Mutating a minibinder against a TetR family regulator

The target was a TetR family transcriptional regulator from Streptococcus merionis.

Target sequence: MNKNSQMSMIKHPNRQARRTQSTIYQAFIDLLAEKNYNDITVQEIIDRADIGRATFYNHYASKDLLLEQLCQELFHHIFRHDSQIGPEEFLRHVFRHFQENQHKIASLLLAQNDYFIRQLTIEIEHDVYPLLVSYYSLDQKDIPEAFLKHFVCSSFISSLEWFLREKTPPEITDLVDYFLKVVV

Starting binder sequence: EKRRKELERELFALYRKIRRLAWELIFYGGLGAKEQEFFFKLFKAFEKLVENSDKFSAEELEKLIEIFKEFVEILEEFLKELEEEDEDEEEDED

Co-folded model of the target and the binder:
Amino acid sequence: MNKNSQMSMIKHPNRQARRTQSTIYQAFIDLLAEKNYNDITVQEIIDRADIGRATFYNHYASKDLLLEQLCQELFHHIFRHDSQIGPEEFLRHVFRHFQENQHKIASLLLAQNDYFIRQLTIEIEHDVYPLLVSYYSLDQKDIPEAFLKHFVCSSFISSLEWFLREKTPPEITDLVDYFLKVVV
Amino acid sequence: EKRRKELERELFALYRKIRRLAWELIFYGGLGAKEQEFFFKLFKAFEKLVENSDKFSAEELEKLIEIFKEFVEILEEFLKELEEEDEDEEEDED
Repeated sequence: MNKNSQMSMIKHPNRQARRTQSTIYQAFIDLLAEKNYNDITVQEIIDRADIGRATFYNHYASKDLLLEQLCQELFHHIFRHDSQIGPEEFLRHVFRHFQENQHKIASLLLAQNDYFIRQLTIEIEHDVYPLLVSYYSLDQKDIPEAFLKHFVCSSFISSLEWFLREKTPPEITDLVDYFLKVVV
Repeated sequence: EKRRKELERELFALYRKIRRLAWELIFYGGLGAKEQEFFFKLFKAFEKLVENSDKFSAEELEKLIEIFKEFVEILEEFLKELEEEDEDEEEDED
């Protein structure tokens, strides 16, 4: 390795920070697959990541920021909606992504973690609820919007929770059909 | 009423974009705990505005949208500057 390459690495401290943050984040994700978020300690994350306590706090003020990072990454991929997609395909996409990521989220969803549920609700209220209202004319049911929005969003979250908890879940196509039969 | 709901949807879309850009800055820039806490406090403030969007008039929503757009522009410029800084240092490697 020549000296210019070593000096270039030293001049890019954000790259080292990104690597350290990725290592910490992965340790957190691994622990989430093993136990409930509330039981995960910073010490366990530090031990799993093989870093010092000061290093952790240089990159994350608390484990709650790791949870916020998880929510942002998860929901960015799940709720990225192309307006050309109909409601059934979008719902299948959402359920599939939660199924694929259940190792990260099962304990948060099933334990009803306040921050996680609030962030998920906001995404559903923005991306799922308006789509269903538009395609199925739900606003024509003579139901106050506040109630309809709450019911649709809570029902979706409950359906997701049931799906992830079920030992022999239905095919996602059937799950979406069941949800729509109840809500629409 | 239709116009207000369209403005509410636009405000939320901008909020989501602000969060995405801020996270790109955090990860791409390797920003530490202090910068992360600043952005999360900012997200919570914007989130409260979005959660209460039904309490704003259409005129007030238009002003909030302008503010959110300015934040998007600032974050995009900052991210672009970080990308240019990395490219310049890579050129120094020969």

None of these binders was made or assayed, so every structure and every effect on binding is a computed prediction.

The first mutant, F12M in helix 1 of the binder, was predicted to be harmless. Phenylalanine had rested against target I122 and H126, and methionine covered the same residues, suggesting that a flexible hydrophobic side chain could stand in for the ring. With no advantage from the swap, the starting design remained the parent sequence, the one on which new mutants were built.

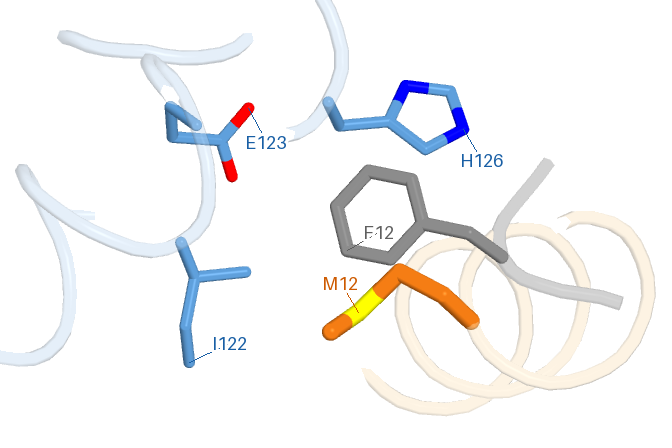
Binder mutation F12M, with the old side chain in gray, the new one in orange, and target I122, E123 and H126 in blue. Here and below, any dashes link polar atoms that lie close in one sampled model; the description keeps to bonds found in a majority of the models.

R16N+D86S+E89T was predicted to be harmful and was dropped. In the parent sequence, R16 in helix 1 formed salt bridges with target E123 and D127 and lay against H126. In binder helix 3, E89 hydrogen-bonded to target H12, while D86 only grazed the target. The mutant could not be placed reliably, so its contacts were unknown. Removing a positive charge from an acidic patch was a plausible cause, but its effect could not be separated from the other mutations.

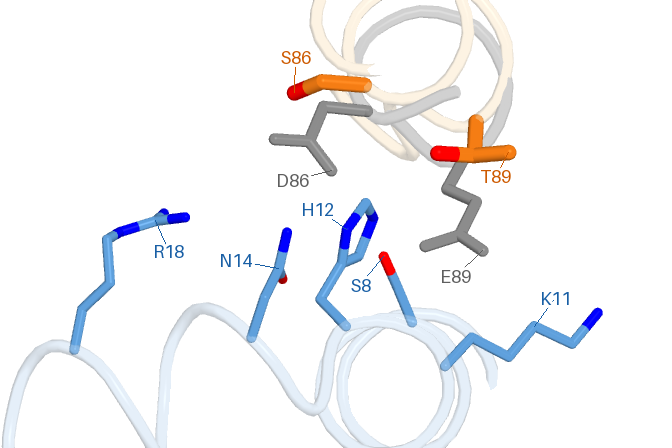
E89T and D86S, with the mutant laid onto the parent's pose, near target S8, K11, H12, N14 and R18.

E85L, in helix 3, was neutral in the prediction and was not kept. The glutamate had only brushed target H12, and leucine found no lasting partner, so the added hydrophobic surface apparently had nothing to cover.

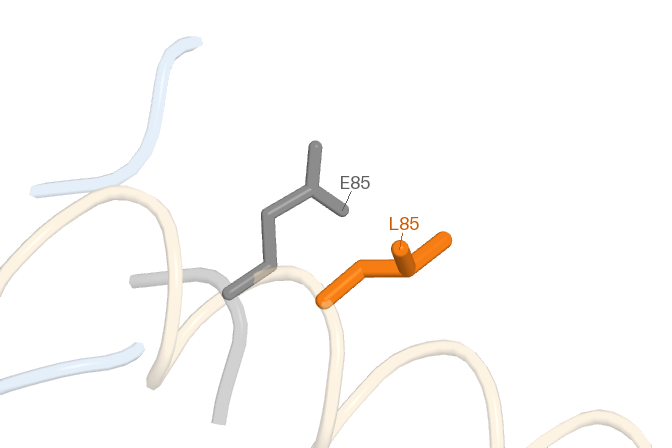
E85L, with no target residue close enough to be drawn.

R9H in helix 1 was also predicted to be harmless, leaving the parent sequence unchanged. Arginine and histidine each made only glancing contact with target H126, as might be expected at the rim of an interface.

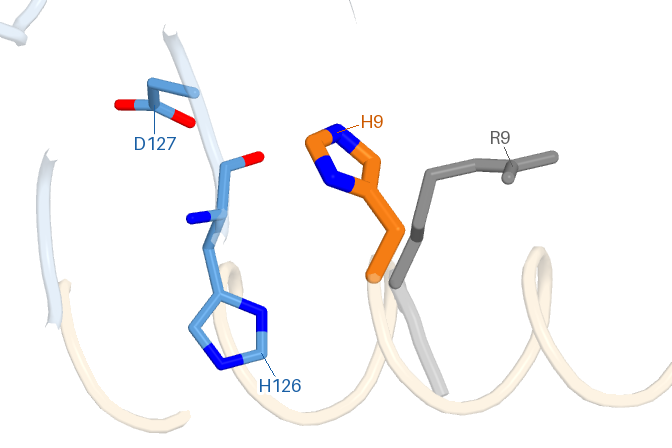
R9H beside target H126 and D127.

Reversing a charge in helix 1 with R20E made no appreciable difference to predicted binding. Glutamate lay against target H76, as arginine had, and added a salt bridge to target R80. Exposed ion pairs often repay little more than the cost of displacing water, which may explain the lack of benefit. The binder kept R20.

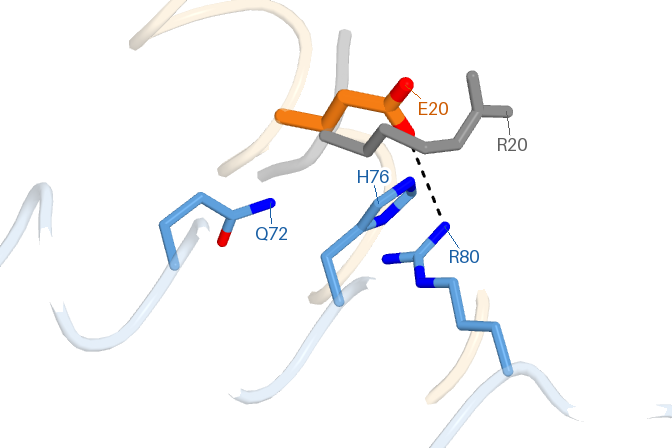
R20E with target Q72, H76 and R80.

The computed effect of E89W, in helix 3, was harmless. Tryptophan gave up the hydrogen bond to target H12 and instead spread across target S8, H12 and R15, while neighboring binder E90 lost its salt bridge to R15. Broader contact may simply have offset the lost polar interactions, and the mutation was set aside.

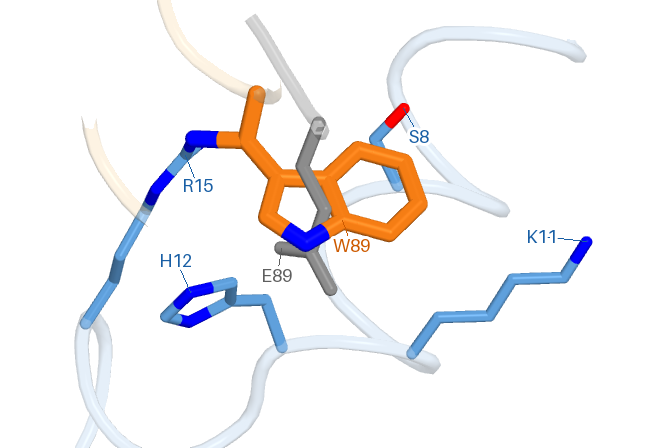
E89W, with the old binder laid onto the new pose, near target S8, K11, H12 and R15.

Q36L in helix 2 was predicted to be neutral. Glutamine had hydrogen-bonded to the backbone of target H59 and touched Y60. Leucine's side chain could make no such bond, but it settled against target Y60 and L65. This looked like an even trade of polar for hydrophobic contact, and the parent sequence stood.

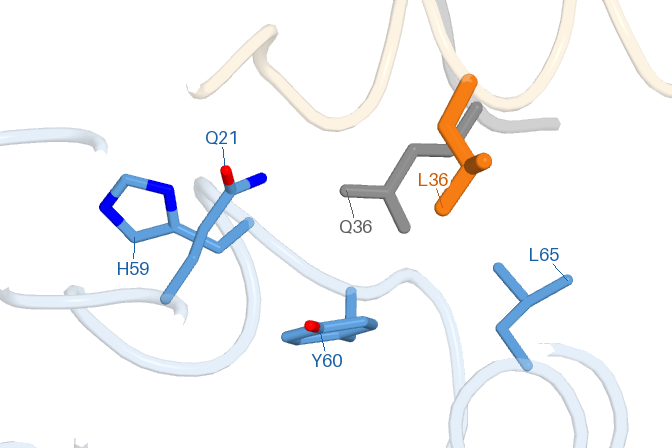
Q36L among target Q21, H59, Y60 and L65.

One turn further along, F40M was modelled as harmless and was not adopted. Phenylalanine had contacted target L65 and E68, whereas methionine retained only L65. Meanwhile binder R19 gained a salt bridge to target E68 and a hydrogen bond to Y115, perhaps making up the difference.

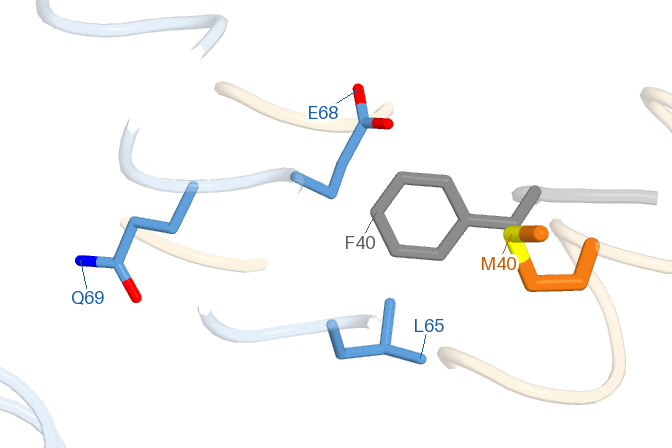
F40M facing target L65, E68 and Q69.

Shortening an acidic side chain in helix 2 with E51D left predicted binding about where it was. Glutamate had formed a salt bridge with target R118, while aspartate, one methylene shorter, held no steady contact. That ion pair therefore seemed dispensable in this setting, although E51 stayed in the parent sequence.

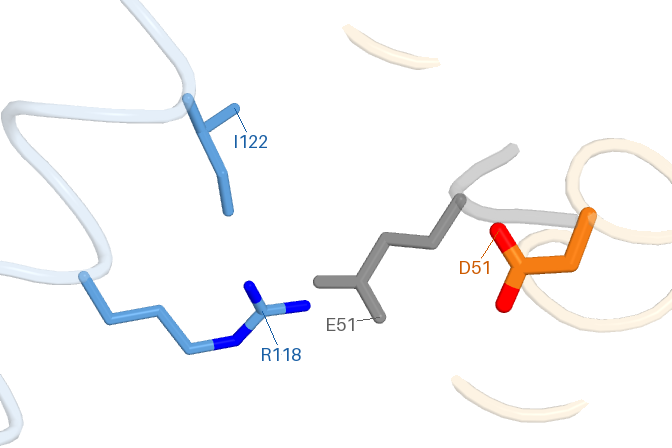
E51D near target R118 and I122.

F27R, near the end of helix 1, was predicted to be helpful. Phenylalanine had leaned on the polar target residue Q69, and arginine instead formed a salt bridge with target E73. A long cationic side chain probably suited this polar, acidic surface better than a ring did. New contacts elsewhere, including binder F12 with target E123 and binder F43 with target E68, may have contributed. This mutant became the parent sequence.

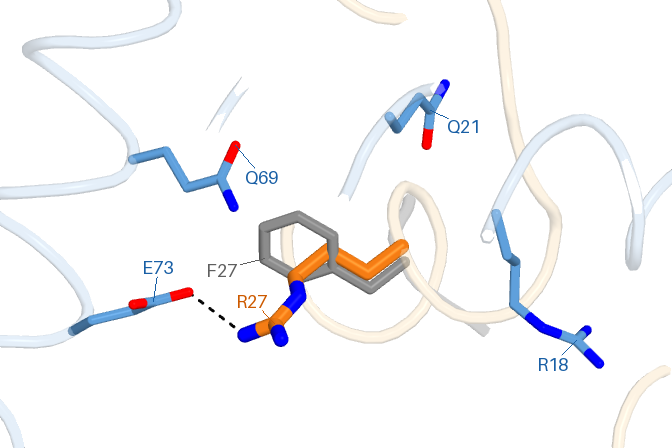
F27R with target R18, Q21, Q69 and E73.

The prediction for G30A+F38E+E47S was helpful too, and all three mutations were carried forward. In helix 2, serine kept the hydrogen bond that E47 had made to target Q119, but gave up the salt bridge to R118 and the contact with I122. In the binder's loop, G30 had skimmed target A17, R18 and Q21, whereas A30 skimmed target I10. Binder position 38 had no steady contact before or after. The binder shifted on the target, and its Y15 gained a hydrogen bond to target Q119. The benefit may have come from this reseating, though no single mutation could be credited.

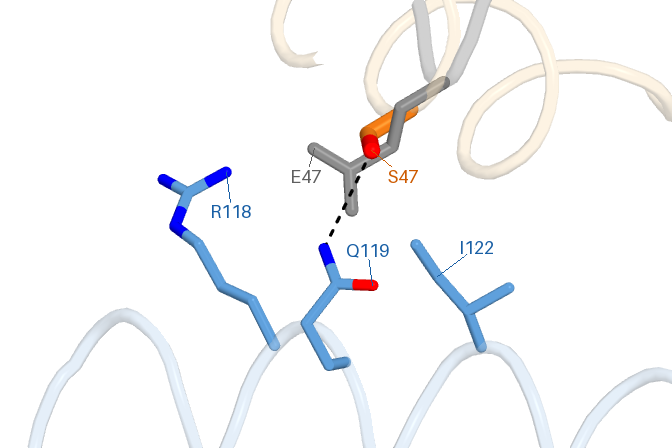
E47S beside target R118, Q119 and I122.

A30V+E77L+E85K was computed to be harmful and was discarded. Valine in the loop pressed more fully against target I10 than alanine had, and the two helix 3 positions lacked steady target contacts in either form. Elsewhere, binder S53 lost its hydrogen bond to target H126, and binder Q36 and F78 parted from target A61 and M7, respectively. A bulkier loop or the altered charge of helix 3 might have disturbed the fit, but the contacts did not settle which.

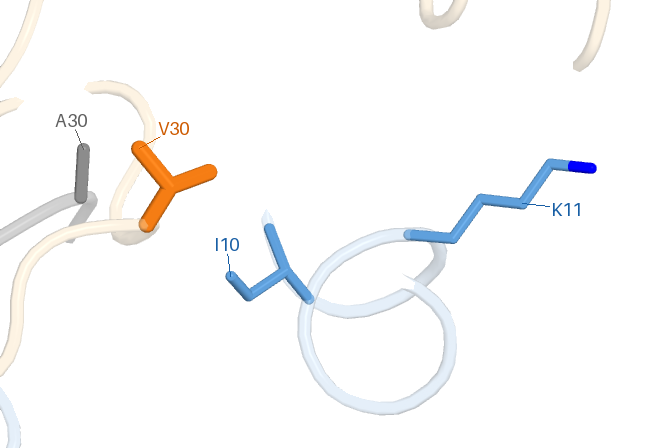
A30V next to target I10 and K11.

W23L+V50M was predicted to be helpful and became the new parent sequence. In helix 1, tryptophan had touched target Y60, Q69 and Q72, and the smaller leucine sat against E68, Q69 and Q72. In helix 2, valine had scarcely reached target I122 and H126, whereas the longer methionine lay against both. Better filling of that patch was a reasonable explanation, although the smaller residue at binder position 23 could have mattered as much.

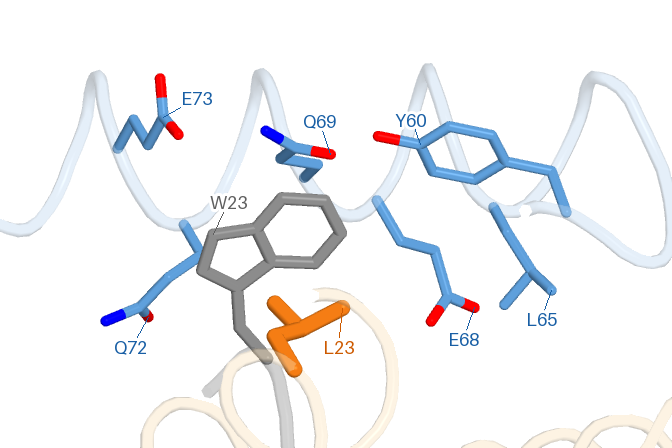
W23L with target Y60, L65, E68, Q69, Q72 and E73.

Y28K, at the end of helix 1, came out as helpful in the prediction and was retained. Tyrosine had rested on target P13 and R18, yet lysine hardly touched them, so local contact did not explain the gain. The binder moved again, bringing its R16 against target D127, its R19 against F75 and its R20 against H76, while some contacts, such as binder F12 with target I122, were lost. Removing the ring may have let helix 1 settle more favorably overall.

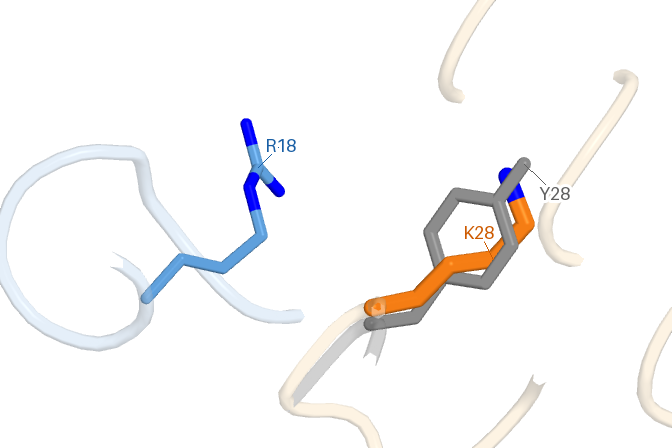
Y28K, with the old binder laid onto the new pose, near target R18.

I74F in helix 3 was predicted to be harmless, and the parent sequence stayed as it was. Isoleucine had only grazed target Q6, while phenylalanine made fuller contact with K3 and Q6. However, a backbone hydrogen bond between binder A30 and target K11 disappeared, possibly cancelling any gain.

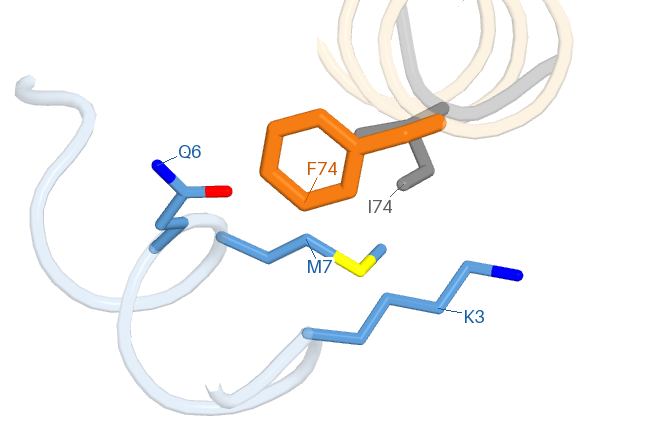
I74F beside target K3, Q6 and M7.

For L25I+E90D the predicted effect was neutral, and neither mutation was kept. Position 25 in helix 1 had no steady target contact with either side chain. In helix 3, aspartate formed a salt bridge to target R15 that glutamate lacked in the parent sequence. Backbone hydrogen bonds were reshuffled, with binder K28 and L31 gaining bonds to target N14 and Q21, respectively, and binder A30 losing its bond to target K11. These changes apparently balanced out.

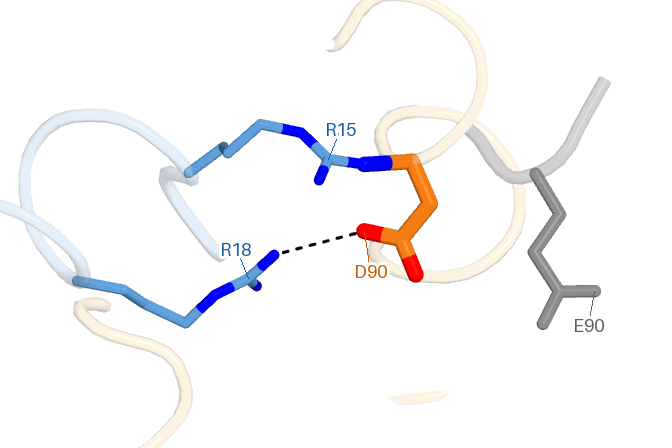
E90D, with the old binder laid onto the new pose, near target R15 and R18.

I74F+E77G was likewise modelled as harmless and was not carried forward. Binder E77 had formed a salt bridge with target K3 and lain against M7, and glycine lost both interactions. Phenylalanine at binder position 74 now covered M7, so one helix 3 residue may have taken over part of another's role.

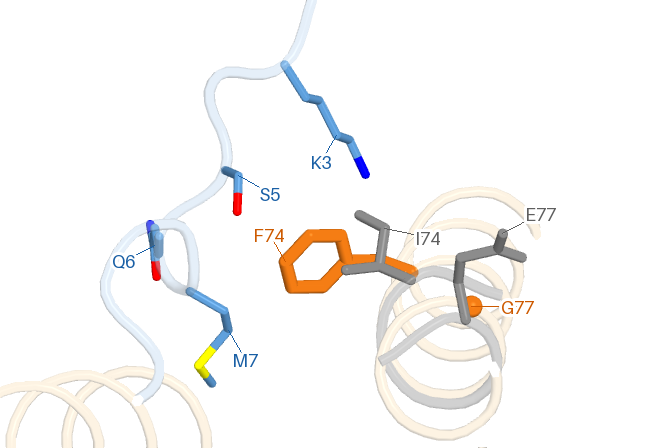
I74F and E77G with target K3, S5, Q6 and M7.

K44R+I74F was predicted to be neutral, so the parent sequence was retained. In helix 2, lysine had lacked a steady partner, whereas arginine formed a salt bridge with target E68, and the phenylalanine again met target M7. Binder R16, however, lost its salt bridge to target E123 and its close fit against D127. Gains in one region seemed to be offset in another.

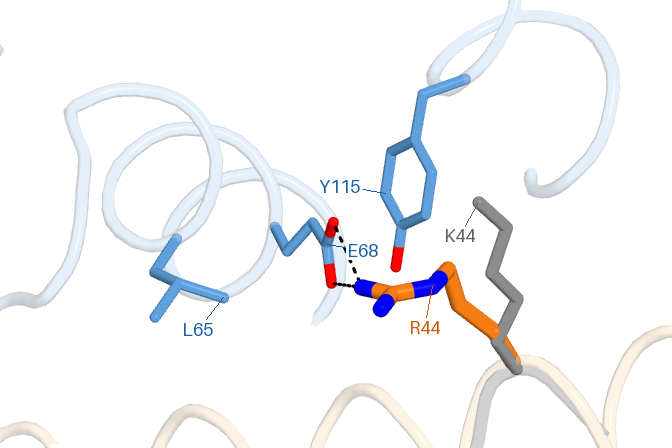
K44R near target L65, E68 and Y115.

The best design was therefore the one reached with Y28K, carrying W23L+F27R+Y28K+G30A+F38E+E47S+V50M. It was predicted to be far better than the starting binder, and its interface was modelled with confidence.

Final binder sequence: EKRRKELERELFALYRKIRRLALELIRKGALGAKEQEEFFKLFKAFSKLMENSDKFSAEELEKLIEIFKEFVEILEEFLKELEEEDEDEEEDED

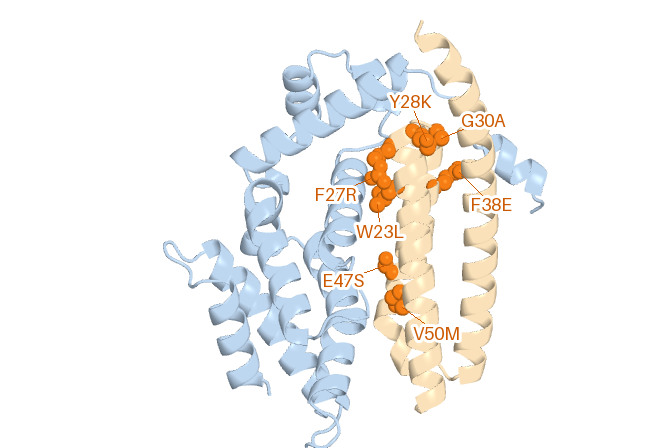
The whole final complex, with the target in pale blue, the binder in pale orange, and side chains that differ from the start as orange spheres.

Taken together, the predictions favored a binder whose helix 1 offered positive charge to the target's acidic surface. Binder R16 paired with target E123 and D127, and binder R19 paired with E123 while contacting Q72, F75 and H76. Arginine was preferred to phenylalanine at binder position 27, although its salt bridge to target E73 was not among the final contacts, and lysine was preferred to tyrosine at position 28.

The favored design also covered nonpolar surface, with binder F12, Y15 and M50 around target I122 and H126, binder F40 on target L65, and the moderately sized binder L23 against target Q72 and E73. Methionine was tolerated at binder positions 12 and 40 in the starting design. Hydroxyl-bearing residues supplied hydrogen bonds, from binder Y15 and S47 to target Q119 and from binder S53 to target H126. Near the target's N terminus, the small binder residue A30 bonded to the backbone of K11, and binder F78 covered M7 and I10.

The predictions argued against stripping the charges from binder R16, D86 and E89 together, and against combining a bulkier residue at position 30 with replacement of the acids at 77 and 85. They gave little reward for extra salt bridges from positions 20, 44 or 90, or for aromatic rings at 74 or 89. The mutants they favored generally changed contacts beyond the mutated site, suggesting that the seating of the whole binder mattered more than any one added contact.